# Interface review of a nanobody against a Vulcanisaeta winged helix-turn-helix protein

Target, a winged helix-turn-helix domain-containing protein from Vulcanisaeta: MEPGYESKIRSIMQVLHSLAAIDRERAVRIEDLARIAGLRIEEVRSLIDKLRVLGYVNTINDSVHLTTIAIIKLSSIYC

Starting nanobody: EVQLVESGGGVVQPGGSLRLSCAASGFTLSRYDMYWYRQAAGIERELIASILFNGQKAYVKSVKGRFTISRDNSENTMYLQMNSLRAEDTGLYYCAKSEDDAGGSGSGFGLTEFYWGQGTLVTVSS

Predicted complex (target, then binder):
Amino acid sequence: MEPGYESKIRSIMQVLHSLAAIDRERAVRIEDLARIAGLRIEEVRSLIDKLRVLGYVNTINDSVHLTTIAIIKLSSIYC
Amino acid sequence: EVQLVESGGGVVQPGGSLRLSCAASGFTLSRYDMYWYRQAAGIERELIASILFNGQKAYVKSVKGRFTISRDNSENTMYLQMNSLRAEDTGLYYCAKSEDDAGGSGSGFGLTEFYWGQGTLVTVSS
Repeated sequence: MEPGYESKIRSIMQVLHSLAAIDRERAVRIEDLARIAGLRIEEVRSLIDKLRVLGYVNTINDSVHLTTIAIIKLSSIYC
Repeated sequence: EVQLVESGGGVVQPGGSLRLSCAASGFTLSRYDMYWYRQAAGIERELIASILFNGQKAYVKSVKGRFTISRDNSENTMYLQMNSLRAEDTGLYYCAKSEDDAGGSGSGFGLTEFYWGQGTLVTVSS
């Protein structure tokens, strides 16, 4: 059985957090994010768009960073 | 079954204040991460504020210091206090509920369907 998209989302958000992708200056290229997370780039693009619409990430020129709301939510889950 | 009803919108001059309410039914509001979104004409809906189930609050830069999210668990109602209103704050304001329980189940982000209210219109005009 294929892992749910929730575990892929967790991987994406954890990678962004570990790379300190917390603002425009530190945004991570989606290509690099996919490589590091071990996911297909098309899958990452789809999941990032969902996260953007919900307000957890911002995208700028094929790069992505966490929003303040996502950083706070990550902190409440992992610490 | 799950319903969110926004109210408190209106017409206000720049520098004015409004308090929006989000009355929730069909679920216990304090068990979920709750959000305020807004949508100006011709623009994609944007997340502006959140209150997590544990009470932590977060805001986007454009409203931080002017808007305050809060909740009254006994009334099952969330609020958005908007001060120092500007023309760019004009739009339709929605509250939203995450599908995930209390931020602890599954992925921790609750990438499930949001439930949207009908919205309440805020017009900032002189």

In the starting complex, the binder's framework lay against target L54, G55 and I69, while CDR2 covered target I72 and K73. CDR1 made polar contacts with target Y56 and K73, and CDR3 reached a largely hydrophobic patch around target I9, M13 and L74. Numbering is sequential along each chain and follows no antibody scheme.

Every structure and binding effect described here was computed, and none was measured. Each variant was built on the best design so far, called the incumbent, and compared with it.

## E99L/F109K/T112L

Of the CDR3 residues swapped, F109 lay against target I9, M13, Y56, K73 and L74, T112 grazed target Y5 and E6, and E99 had no steady partner. The verdict on this variant was weaker predicted binding, and it was dropped. It could not be placed reliably on the target. Putting a charge into the hydrophobic patch was a plausible cause, though the swaps were not separated.

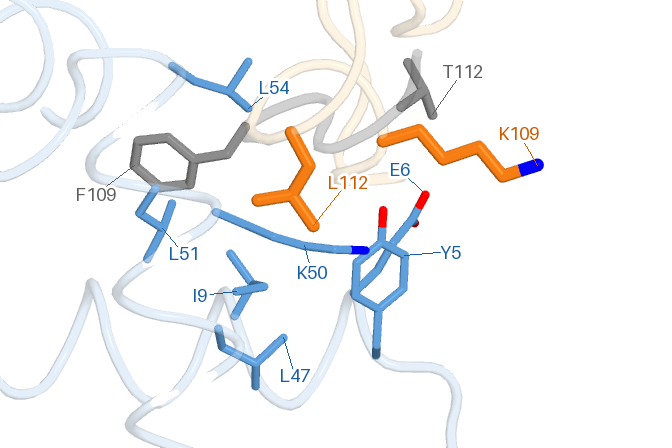
F109K and T112L laid onto the earlier pose near target Y5, E6, I9 and L54, with old side chains gray, new ones orange and target residues blue. Here and below, any dashes link polar atoms that lie close in one sampled model; the text goes by what most predictions agree on, which may be fewer bonds.

## S50G/S107R/F114Y

Binder S50 brushed target I69, S107 touched target E6 and made a backbone hydrogen bond to it, and F114 rested on target L54. Following these swaps, the target was predicted to be bound far better, and the variant became the incumbent.

Binder R107 made a backbone hydrogen bond to target K73 and leaned on target I77, which binder F109 now reached too. G50 and Y114 had no steady contacts, and binder L111 left target Y5. A better fit of CDR3 around target K73 and I77 may explain the gain, but no single swap could be credited.

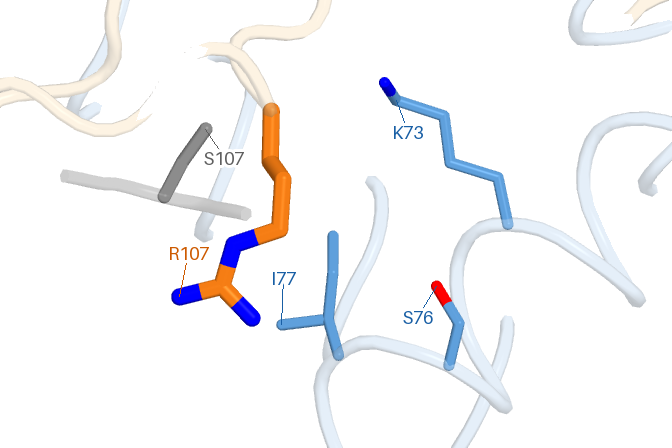
S107R near target K73, S76 and I77, with the old binder laid onto the new pose.

## S98D

Binder S98, in CDR3, only grazed target K73. With S98D applied, predicted binding went down, and the incumbent stood. D98 formed a salt bridge with that lysine, but binder R107 lost its backbone bond to it. Binder F109 left target I9, and L111 moved from target L54 to Y5, E6 and I9. The new charge pair apparently did not repay the disturbance to the loop.

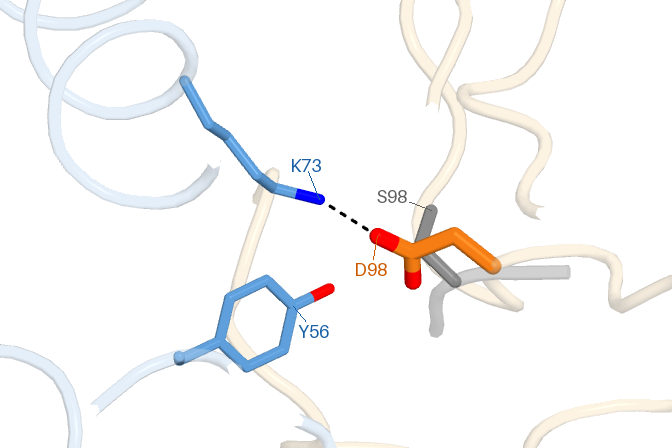
S98D beside target Y56 and K73.

## G50S/S98D/A102L

Binder G50 in CDR2 and A102 in CDR3 had no steady contacts, while S98 skimmed target K73. Predicted affinity was compromised, and the swaps were not kept. S50 brushed target I69, L102 brushed target K73, and D98 again paired with that lysine. Binder R107 gained a hydrogen bond to target S76 but again lost its backbone bond to K73, suggesting a cost shared by both D98 variants.

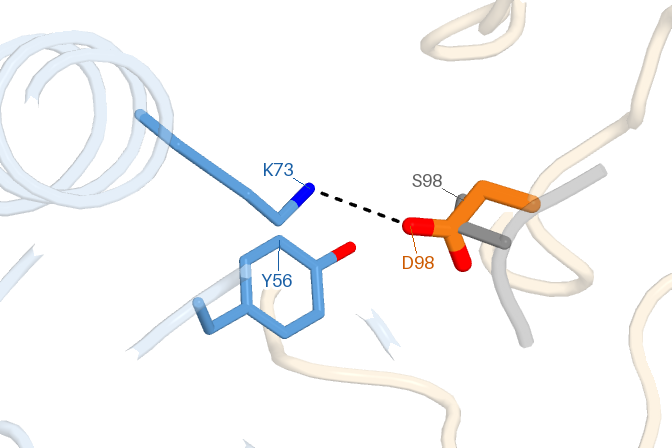
S98D, from the triple variant, beside target Y56 and K73.

## L52Q

Binder L52, in CDR2, sat against target I72 and K73. The binder with L52Q was expected to bind far less avidly than the incumbent, so leucine stayed. No dependable pose emerged. Glutamine is similar in size but polar, and probably made a poor cover for an isoleucine and the hydrocarbon stem of a lysine.

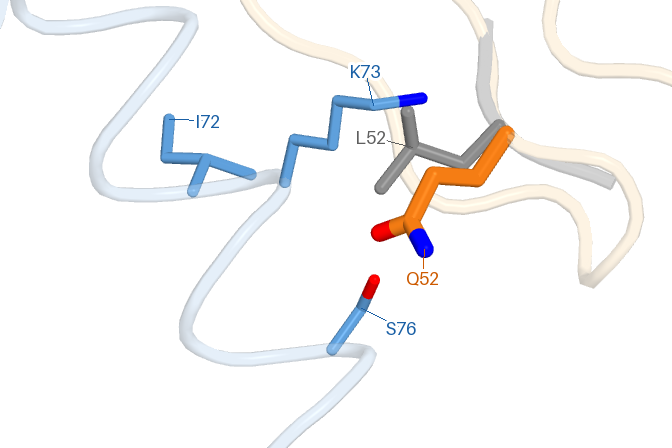
L52Q laid onto the earlier pose near target I72, K73 and S76.

## L52F

The same binder leucine, over target I72 and K73, was swapped for phenylalanine. The verdict here was stronger predicted binding, and L52F joined the incumbent. F52 kept both contacts and added target S76, against which binder F53 also settled. The larger ring likely extended the packing while keeping the position nonpolar.

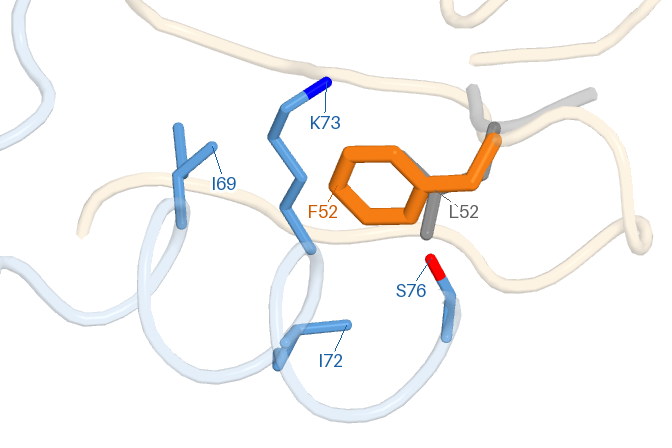
L52F beside target I69, I72, K73 and S76.

## D33Q/Q56H/F109W

Binder D33 in CDR1 formed a salt bridge with target K73, Q56 in CDR2 grazed target I72, S75 and S76, and F109 occupied the hydrophobic patch. Following these swaps, modelled binding was far worse, and the incumbent stood. The complex was too uncertain to yield contacts. Removing the charge pair or crowding the patch with tryptophan could each have contributed.

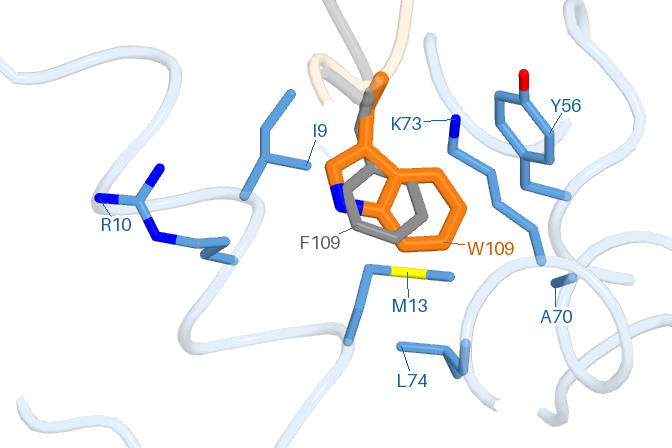
F109W among target I9, M13, Y56, K73 and L74.

## Y35W/S98D/L111F

Binder Y35, in CDR1, rested on target Y56 and hydrogen-bonded to it and to K73. In CDR3, S98 skimmed target K73 and L111 touched target L54. When these swaps were applied, predicted binding fell steeply, and they were dropped. No reliable placement was found. Loss of the tyrosine hydroxyl or the added bulk may have compounded the cost seen with S98D alone.

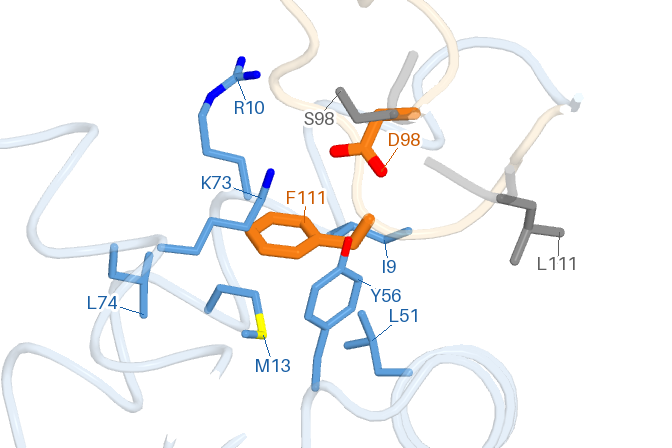
L111F and S98D laid onto the earlier pose near target I9, L51, Y56 and K73.

## E99L/F109S/L111I

In the incumbent's CDR3, E99 touched target M1, F109 filled the patch and L111 lay on target L54. Predicted affinity was severely compromised, and the variant was set aside.

The pose shifted, leaving binder L99 without a steady partner and S109 just brushing target R10. I111 met target E6, R10, Y56 and I77, while binder Y35 lost its hydrogen bond to target K73. New polar contacts from binder D100 and T112 seemingly could not replace the aromatic packing, though all three swaps may have mattered.

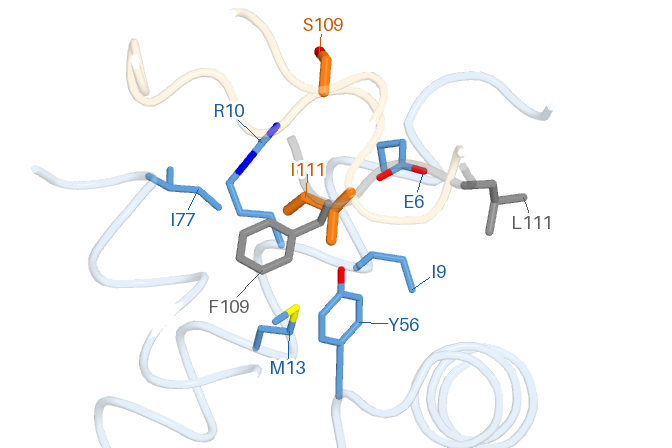
F109S and L111I near target E6, R10, Y56 and I77, with the old binder laid onto the new pose.

## S98Y/G108D/F109M

Binder S98 grazed target K73, G108 made a backbone hydrogen bond to it, and F109 sat in the adjoining patch. With these swaps, the binder was expected to bind far less avidly, so the incumbent remained. Its position on the target was unresolved. Crowding near the lysine, a less flexible loop and loss of the ring were all possible causes.

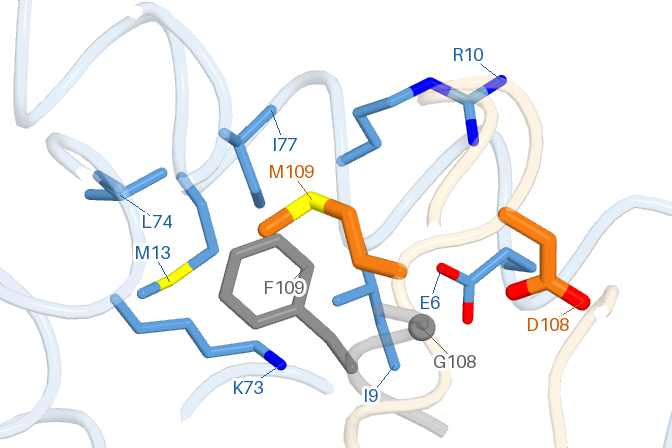
F109M and G108D laid onto the earlier pose near target E6, I9, M13 and K73.

## F109K

This swap changed only binder F109, which contacted target I9, M13, Y56, K73, L74 and I77. The prediction came out as much weaker binding, and phenylalanine stayed. K109 merely skimmed target E6 and R10. Binder D100 gained a salt bridge with target K73, but R107 lost its backbone bond there and sat close to that like charge. The hydrophobic patch probably could not accommodate a charged group.

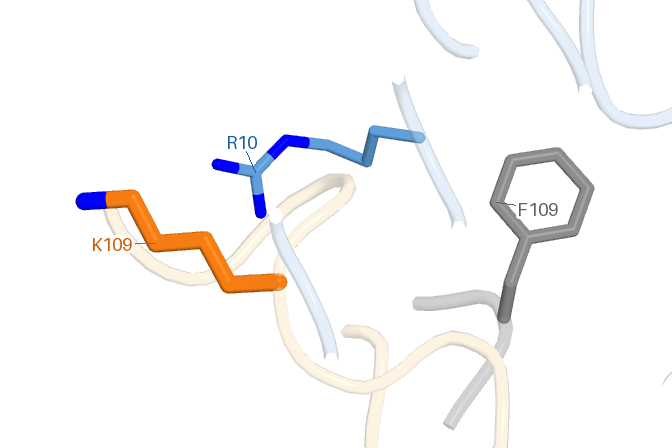
F109K near target R10, with the old binder laid onto the new pose.

## F109P

Proline replaced the same binder ring in the patch. Following F109P, the target was predicted to be bound far worse than by the incumbent, which was retained. The pose shifted, P109 rested on target R10, and binder Y35 lost its hold on target Y56. Although nonpolar, proline likely lacked the reach, and it may also have constrained the loop.

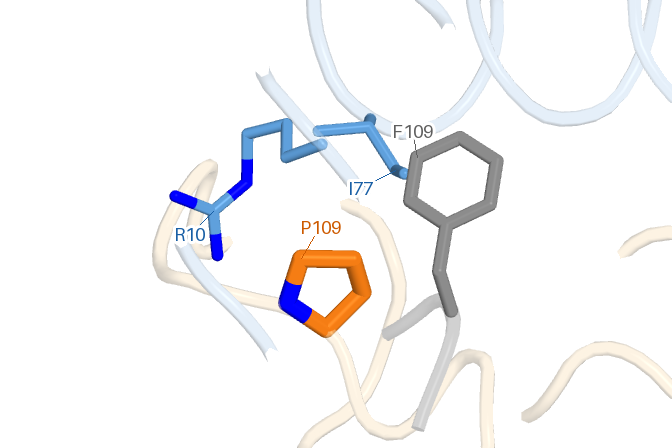
F109P near target R10 and I77, with the old binder laid onto the new pose.

## D33L/F53Y/F109V

Binder D33 paired with target K73, F53 in CDR2 leaned on target S76, and F109 spanned the patch. With these swaps applied, computed binding dropped sharply, and none was kept. There was no trustworthy pose to inspect. Leucine cannot form a salt bridge and valine covers less surface than phenylalanine, so either might have contributed; the effect of F53Y remained unknown.

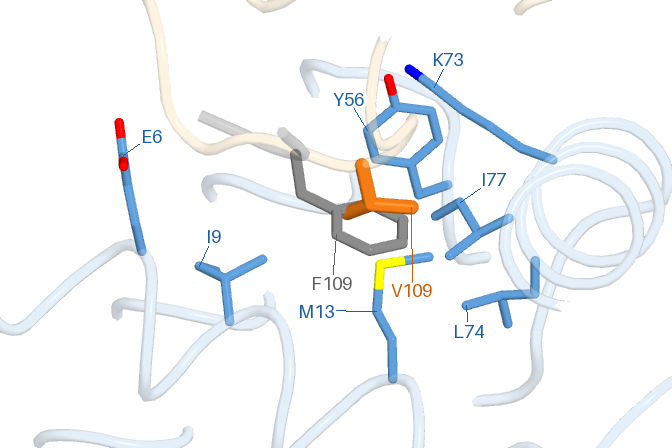
F109V among target I9, M13, Y56, K73, L74 and I77.

## G108Q

Binder G108, in CDR3, held target K73 through a backbone hydrogen bond. Predicted affinity for G108Q was reduced, and glycine stayed. Q108 made only glancing contacts with target E6, R10, K73 and I77. Despite some new contacts farther along CDR3, binder R107 lost its bond to target K73, and F53 left target S76. A side chain here probably disfavored the loop shape that presented the backbone to the lysine.

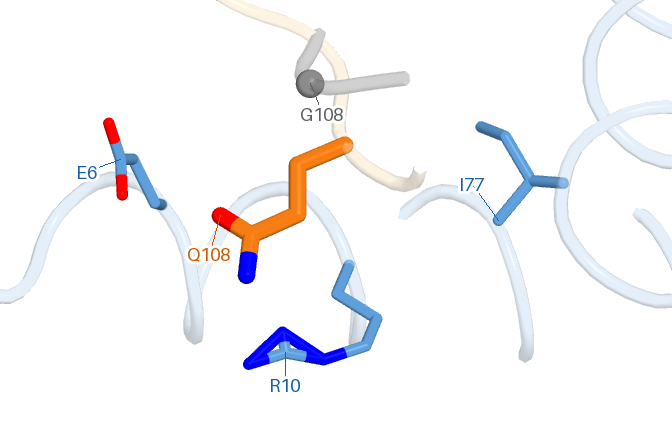
G108Q beside target E6, R10 and I77.

## F109Y

This swap added a hydroxyl to binder F109, whose ring lay against target I9, M13 and the rest of the patch. The binder with F109Y was expected to bind far less avidly than the incumbent and was dropped. Y109 lay on target R10 instead, and binder R107 lost its backbone bond to target K73. The patch may have offered neither room nor a hydrogen-bond partner for the hydroxyl.

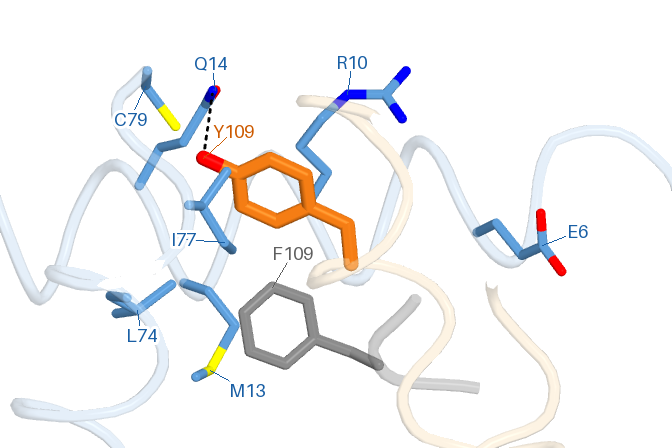
F109Y near target R10, M13, L74 and I77.

## G108E

Glutamate replaced binder G108, the glycine bonded through its backbone to target K73. The verdict was far weaker predicted binding, and the incumbent stood. E108 formed a salt bridge with target R10 but sat near the like charge of target E6. As with glutamine, binder R107 lost its bond to target K73 and F53 left target S76. Repulsion may have added to the cost of replacing glycine.

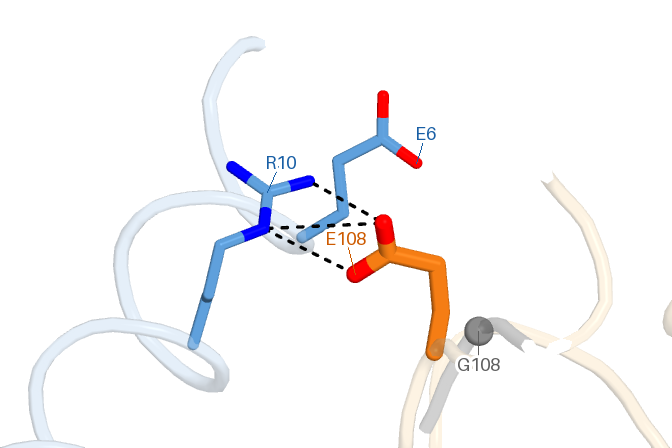
G108E beside target E6 and R10.

## The design with S50G/L52F/S107R/F114Y

The best design overall carried these four swaps. It had a confidently modelled interface and was predicted to bind far better than the start.

Its sequence: EVQLVESGGGVVQPGGSLRLSCAASGFTLSRYDMYWYRQAAGIERELIAGIFFNGQKAYVKSVKGRFTISRDNSENTMYLQMNSLRAEDTGLYYCAKSEDDAGGSGRGFGLTEYYWGQGTLVTVSS

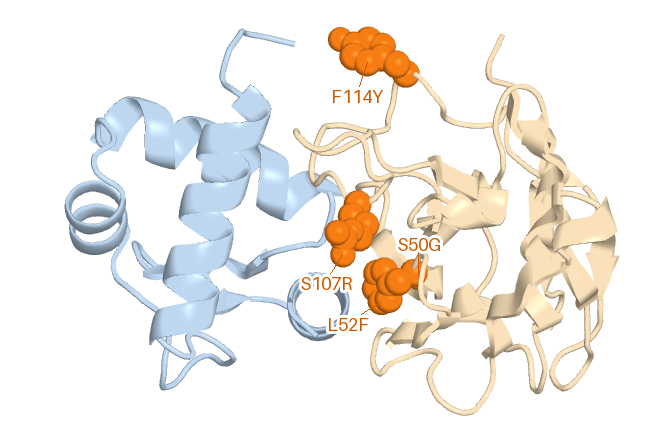
The whole final complex, with the target pale blue, the binder pale orange and side chains that differ from the start as orange spheres.

## What this target wants from a binder

The predictions favored phenylalanine at binder 109, seated against target I9, M13, Y56, K73, L74 and I77. Lysine, proline and even tyrosine each carried a large predicted cost alone, and every combination that replaced this residue also lost.

They also favored surrounding target K73 with a salt bridge from binder D33, a hydrogen bond from Y35, and backbone bonds from R107 and G108. Glycine outperformed both alternatives at 108. The support for D33, Y35 and R107 was less direct, since they changed only alongside other swaps.

At binder 52, the preference was for a large nonpolar side chain over target I72, K73 and S76, with phenylalanine ahead of leucine and glutamine far behind. Binder Y37, L47 and A58 covered target L54, G55, I69 and I72 between them, and binder E44 paired with target R52, although these positions were never varied.

The predictions argued against polar groups at binder 52 or 109, aspartate at 98, and glutamine or glutamate at 108. New salt bridges did not improve predicted binding when they came at the expense of the hydrophobic packing or the backbone bonds to target K73.